The binder covers a mixed surface on a bacterial HNH nuclease domain-containing protein: a helix and adjoining strands that expose nonpolar side chains, bordered by acidic residues. Every structure and binding outcome described here is computed, not measured.

The target sequence is: MANAIFTASESSAYDDLIEVRYHFPRTYLRQAEAAVGDWIIYYEPRRTTGRNSATGRQAYFAIAQVTNITQDPERADHYYAHLQNFLEFDQGVSFREGAEYRESGLRKEDGSANKGAFGRSVRLIPADEFAIIVQIGISVAVEPWELADRVAEPVPEYVIHPLVEQVGLRKFRDLAFRRHVRNAYANTCAVTGLRLINGGGRPEVQAAHIRSVEADGPDTVRNGIALTGTAHWLFDRGLLSFADDYTILLSPHGVPDGLDKLILPEKRLRVPLNPDLRPHATYLAWHREHRFKH

The starting design, an 88-residue minibinder, is: MSAEEVRENRERALAELKEAYRAGDEERKREVKRRYMTPETRARLRRYSRRLPRQLSPEEREAYIQLLILRALIRSFRRRFEERRRRR

Modelled complex:
């Protein structure tokens, strides 16, 4: 058994067929047969037409398990890979990170793009590269029930993978942190309550560290808050901070008149409903002590 | 626990979650989730996540990926179940 990449010609939230079967030509039969009984990753290539053409993802977006292959009764040179346990990633995983491709087979020995490989709709992938893509796509968030027994977990885990060591550990950790924080806060600023989404689905909120990276603040959701750019700027400069009960604290030094018009009326952070995703008091206390302008 | 045992637990967990959601039994939903993500399983997942996939043996890596998938399927089950009901 082996792992494979299946290229989806169209991404649609309403197309149940991609969740239960994948149609492909005889050219790829050997590769698809090798994946029977194992997992595949769906890849969305660049889109050149349609309503969403400007947002072409070039990203891995889901996994599914191949159960069996049947011949298409209406097209003799075509087949269906039947799928089960379809699982969409929380966020797409880009085909590259900086200069590095997640599939080694997409790059020639000289480092240039292997354009022929990009054109193959079904590709075998090494098990370790498969593991890295899946790890990024579905391990960004720690489940609430995994944290329920812990009184104070200072360093919730995120997953490190070999590509991050080659490209930059900080870059990988930063991407995972941003995704996790934005998801936990439903793309909504915790200070203002604003949920600003561009037409392409990209949220405006930023993932702010509470304990700064320079002070060894971890890349965990409990050291993160989703903030608009303005609120993030104020927070980093100590013009606002937060109490252990999530009350918003305004500095007496340099806070402009009218700032209270931007803040939620209750003057309290809008935190995740799940208490295990909320800012931890340890990090809030650090910010009050080391950043907040008393 | 072997990679095959993890796969078998995943299939049982999904079947039990599906039945609990059809019945609307919130206590059973919570119990199924707790039963298949035991403290030992959580500790094992945490131990694997500290290492790079290339540092894991082939069997360890397979078990790790199956545990990640199990966790993700359990986490997303309510949303996926409700969305499919709406489409039908």

The first candidate makes the replacement I65M in the binder's long final helix, where Ile65 rests against target Ala131 and Val134. Predicted affinity is essentially unchanged, so the parent sequence, the best design so far, stands. Methionine reaches the same residues, suggesting that this patch accepts different nonpolar shapes.

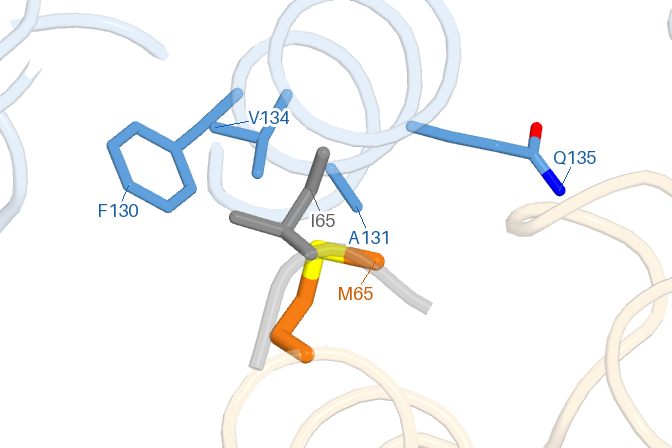
I65M beside target Phe130, Ala131, Val134 and Gln135, with the old side chain gray, the new one orange and the target's residues blue. These views use one predicted model apiece and draw its polar contacts as dashes; the text counts only contacts that most of the models share.

In the same helix, R71K replaces an arginine that lies against target Glu143 and forms a salt bridge with Glu146. The change is computed to be neutral and is not kept. Lysine leaves Glu143 but preserves the positive charge and the bridge.

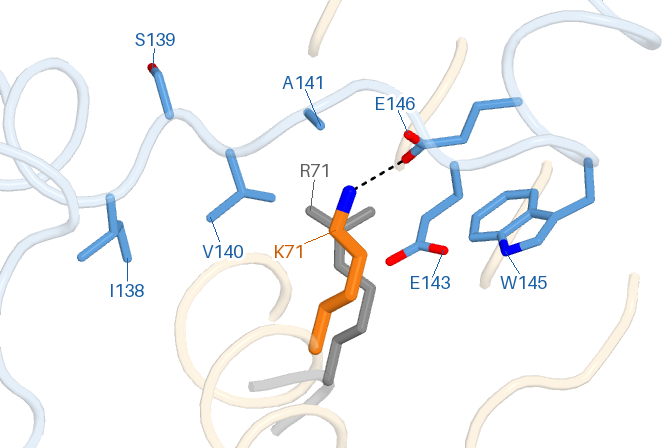
R71K near target Val140, Glu143 and Glu146.

A72V enlarges the neighboring alanine, which touches target Leu87. This candidate is a far poorer predicted binder and is dropped. It has no reliable placement on the target, so its contacts are unknown; a branched side chain may not fit where the helix approaches so closely.

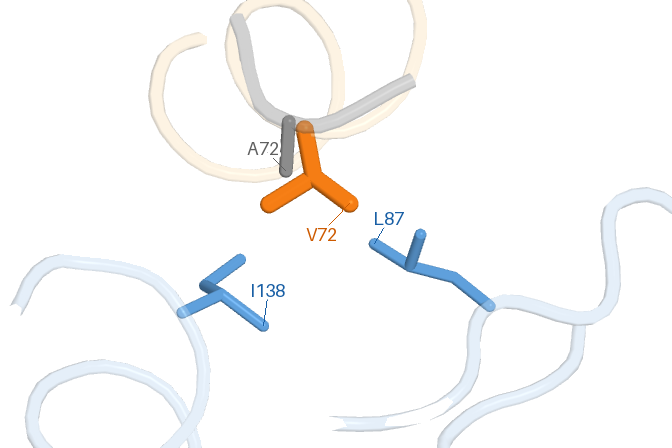
A72V laid onto the earlier design's pose, beside target Leu87 and Ile138.

The next candidate combines R54V, Y64L, I69V and R75Y. Binder Arg54 and Arg75 form salt bridges with target Asp128 and Asp90 respectively, Tyr64 hydrogen-bonds to Gln135, and Ile69 sits against Trp39 and Ile63. Predicted affinity decreases sharply, and the set is discarded. No trustworthy complex emerges. Removing charge pairing while trimming nonpolar contact could explain this, but no single replacement can be blamed.

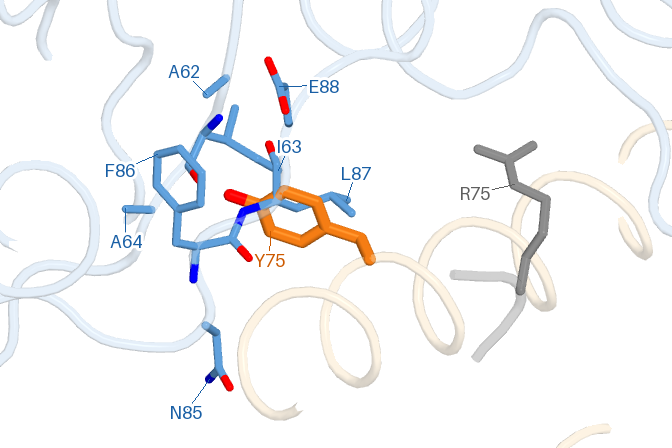
R75Y laid onto the earlier design's pose, near target Ile63, Phe86, Leu87 and Glu88.

In the first helix, R10F replaces an arginine lying against target Trp39. Predicted affinity increases, and this becomes the parent sequence. Phe10 also meets Trp39, and an aromatic ring is plausibly a better partner at this nonpolar spot. The binder shifts too, so that its Arg75 gains a hydrogen bond to the backbone of target Ala141 while polar contacts with Phe86 and Asp16 disappear.

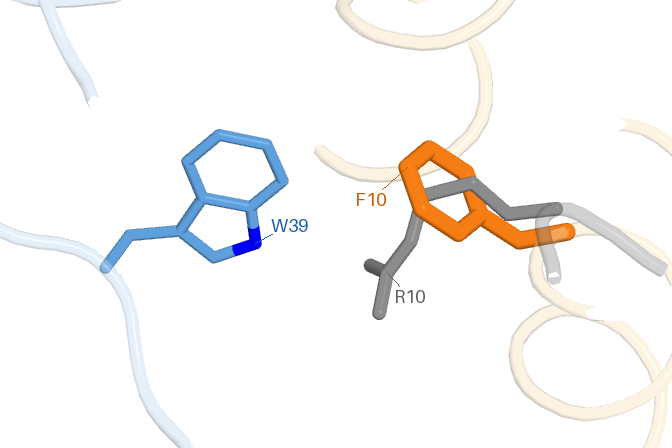
R10F beside target Trp39, with the old binder laid onto the new pose.

A72M alters the alanine that now touches both Leu87 and Ile138 of the target. It is computed to be strongly unfavorable and is set aside. Methionine reaches Phe89 as well, but the binder moves and its Lys18 loses a hydrogen bond to target Asn85. Taken with the valine result, this suggests there is little spare room at position 72.

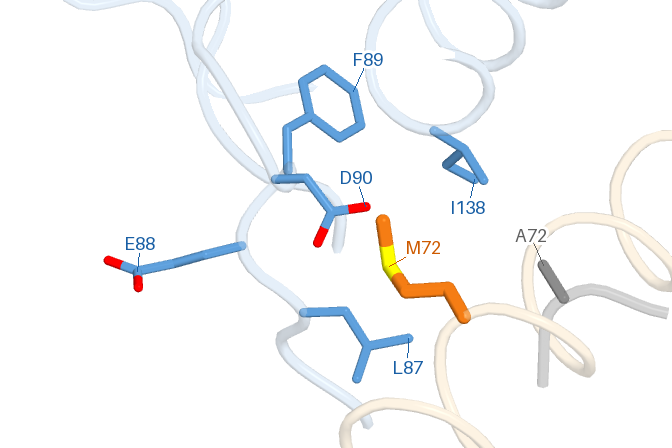
A72M among target Leu87, Phe89 and Ile138.

Farther along the final helix, R78W replaces an arginine that only grazes target Glu143 and Trp145. Predicted affinity stays about level, and the parent sequence is retained. Tryptophan finds no lasting partner, so its large ring apparently adds little here.

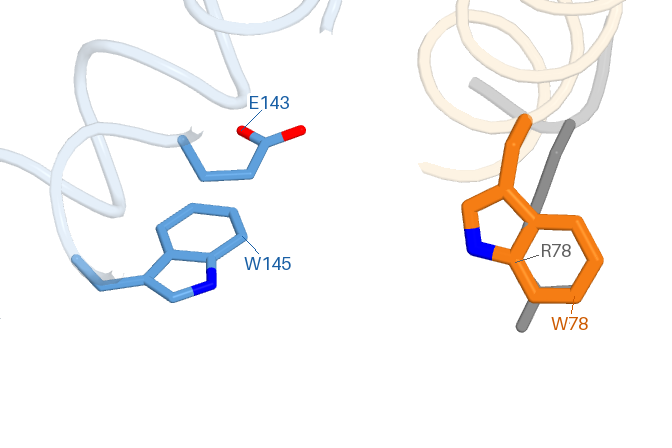
R78W near target Glu143 and Trp145.

I69V and R79G come together. Binder Ile69 nestles against target Trp39, Ile63 and Ile138, while Arg79 just brushes Asp90. The pair is expected to reduce affinity and is not adopted. Val69 no longer reaches Ile138, and Gly79 makes no steady contact. Looser packing could be responsible, as could glycine's tendency to destabilize helices.

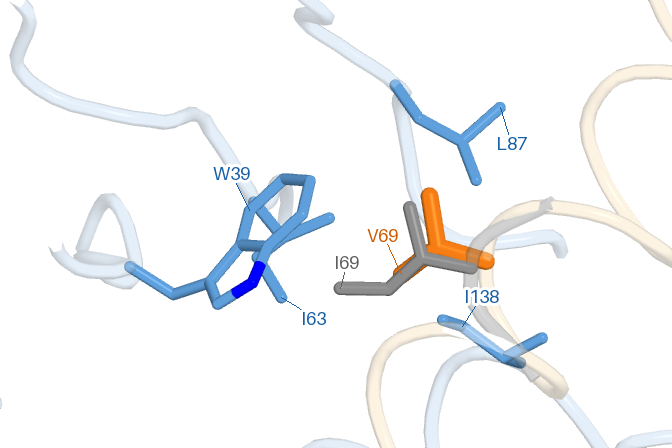
I69V with target Trp39, Ile63, Leu87 and Ile138, the old binder laid onto the new pose.

E11D shortens a first-helix glutamate that has no regular contact with the target. The candidate is a comparable predicted binder and is left behind. Aspartate keeps the charge and likewise stays out of the interface.

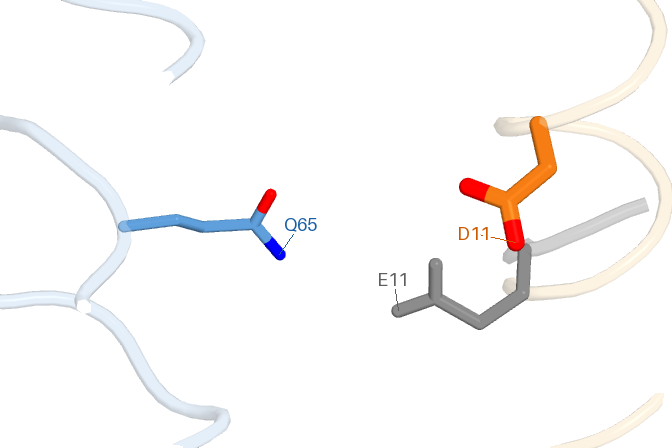
E11D and target Gln65.

In the loop before the final helix, L52S replaces a leucine resting on target Pro162 and Glu165. This is expected to enhance affinity, and it joins the parent sequence. Ser52 itself only skims target Tyr158, but binder Arg54 now settles against Asp128 and Ile132, and binder Arg46 moves away from the like-charged target Arg150. The benefit may therefore be indirect, with a smaller residue letting the binder seat differently.

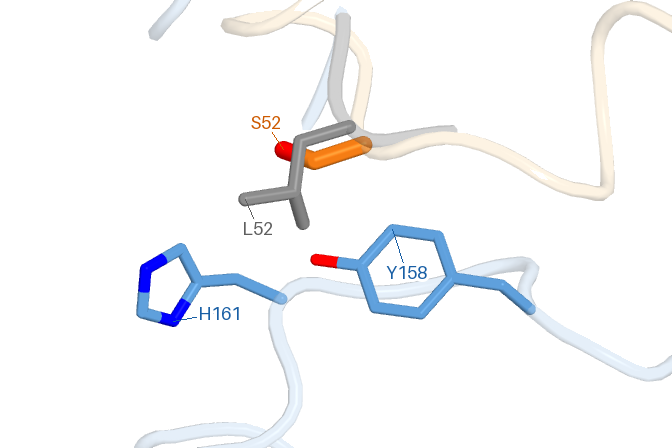
L52S near target Tyr158 and His161, with the old binder laid onto the new pose.

R42K, in the third helix, changes an arginine that leans on target Trp145 and Glu146 and pairs with Asp149. It is expected neither to help nor to hurt, and is not carried forward. Lysine holds none of these contacts, so they seem dispensable in this design.

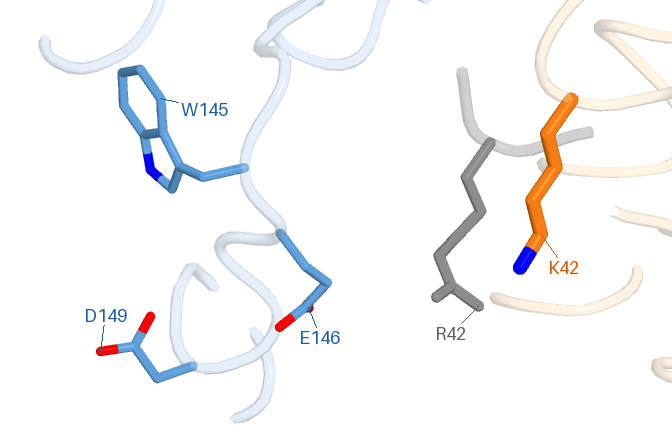
R42K near target Trp145, Glu146 and Asp149.

Another candidate pairs I65L with S76K. Binder Ile65 still contacts target Ala131 and Val134, and Ser76 lightly touches Leu87. The combination is computed to be favorable, and both replacements are kept. Leu65 extends its contact to Phe130, while Lys76 lies along Leu87 and hydrogen-bonds to the backbone of Phe86. Fuller nonpolar packing and lysine's longer reach are both plausible contributors, though their effects cannot be separated.

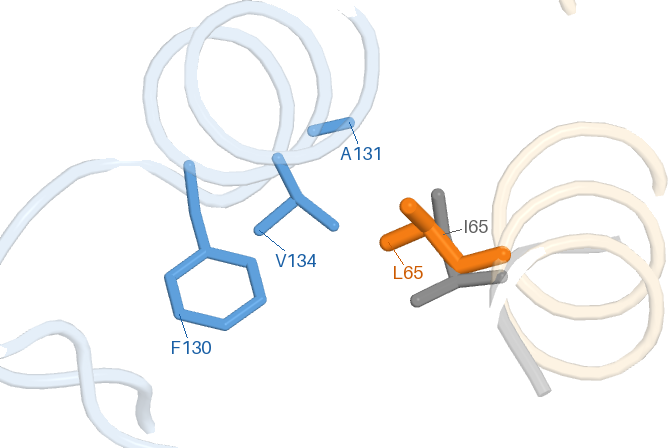
I65L against target Phe130, Ala131 and Val134.

L14V, K29Y, L56F and R71H are then made together. Binder Leu14 rests on target Asn85, Arg71 forms its salt bridge with Glu146, and Lys29 and Leu56 have no steady contacts. The result is a better predicted binder and becomes the parent sequence. Val14 nearly withdraws from Asn85, and Tyr29 and Phe56 remain off the target. His71 meets target Val140, while binder Arg42 takes over the bridge to Glu146 and hydrogen-bonds to the backbone of Ala141. This exchange of partners may explain the gain, but no one replacement can be credited.

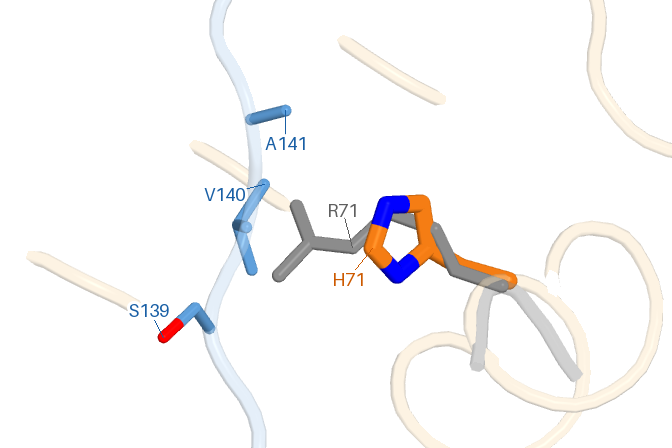
R71H beside target Ser139, Val140 and Ala141, with the old binder laid onto the new pose.

Y64K replaces the final-helix tyrosine that lies against target Gln135 and hydrogen-bonds to it. Predicted affinity hardly moves, so tyrosine stays. Lys64 has no persistent contact, but binder Arg54 and Arg61 gain contact with target Asp128, perhaps offsetting the loss.

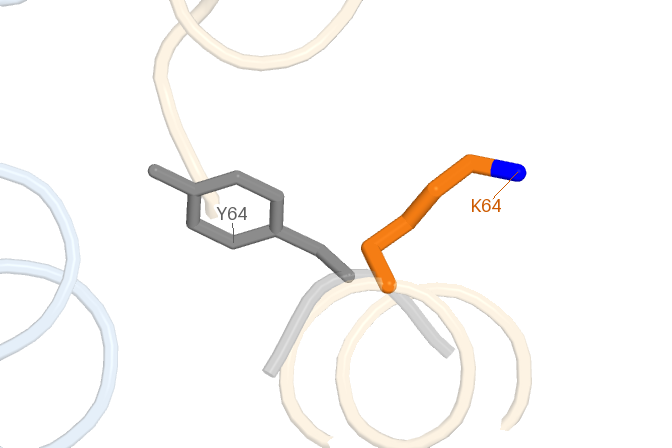
Y64K with the old binder laid onto the new pose and no target residue close enough to be drawn.

The best design overall carries R10F, L14V, K29Y, L52S, L56F, I65L, R71H and S76K. It is a far better predicted binder than the start, with a confidently modelled interface.

Its sequence is: MSAEEVRENFERAVAELKEAYRAGDEERYREVKRRYMTPETRARLRRYSRRSPRQFSPEEREAYLQLLILHALIRKFRRRFEERRRRR

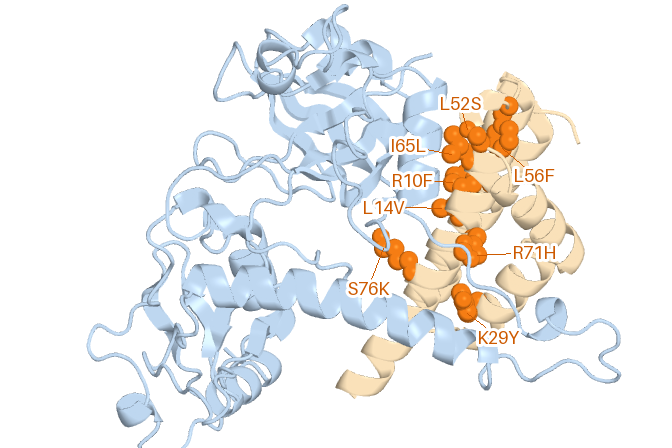
The whole final complex, with the target pale blue, the binder pale orange and side chains that differ from the start as orange spheres.

Against this target, the predictions favor a closely fitted nonpolar center. Binder Phe10 and Ile69 cover target Trp39, Leu65 meets Phe130, Ala131 and Val134, Leu68 meets Val134 and Ile138, and a small Ala72 sits against Leu87 and Ile138. In the loop, serine is preferred to leucine at position 52.

Around that center, the favored design offers long, positively charged side chains: Arg54 to target Asp128, Arg75 to Asp90 and Glu165, Arg42 to Glu143 and Glu146, and Lys76 to the Phe86 backbone. Individual polar contacts can be expendable, as the lysine replacements at 42 and 64 suggest. The predictions argue against enlarging Ala72, and against the combinations that shorten Ile69 while also removing polar anchors or placing glycine in the final helix.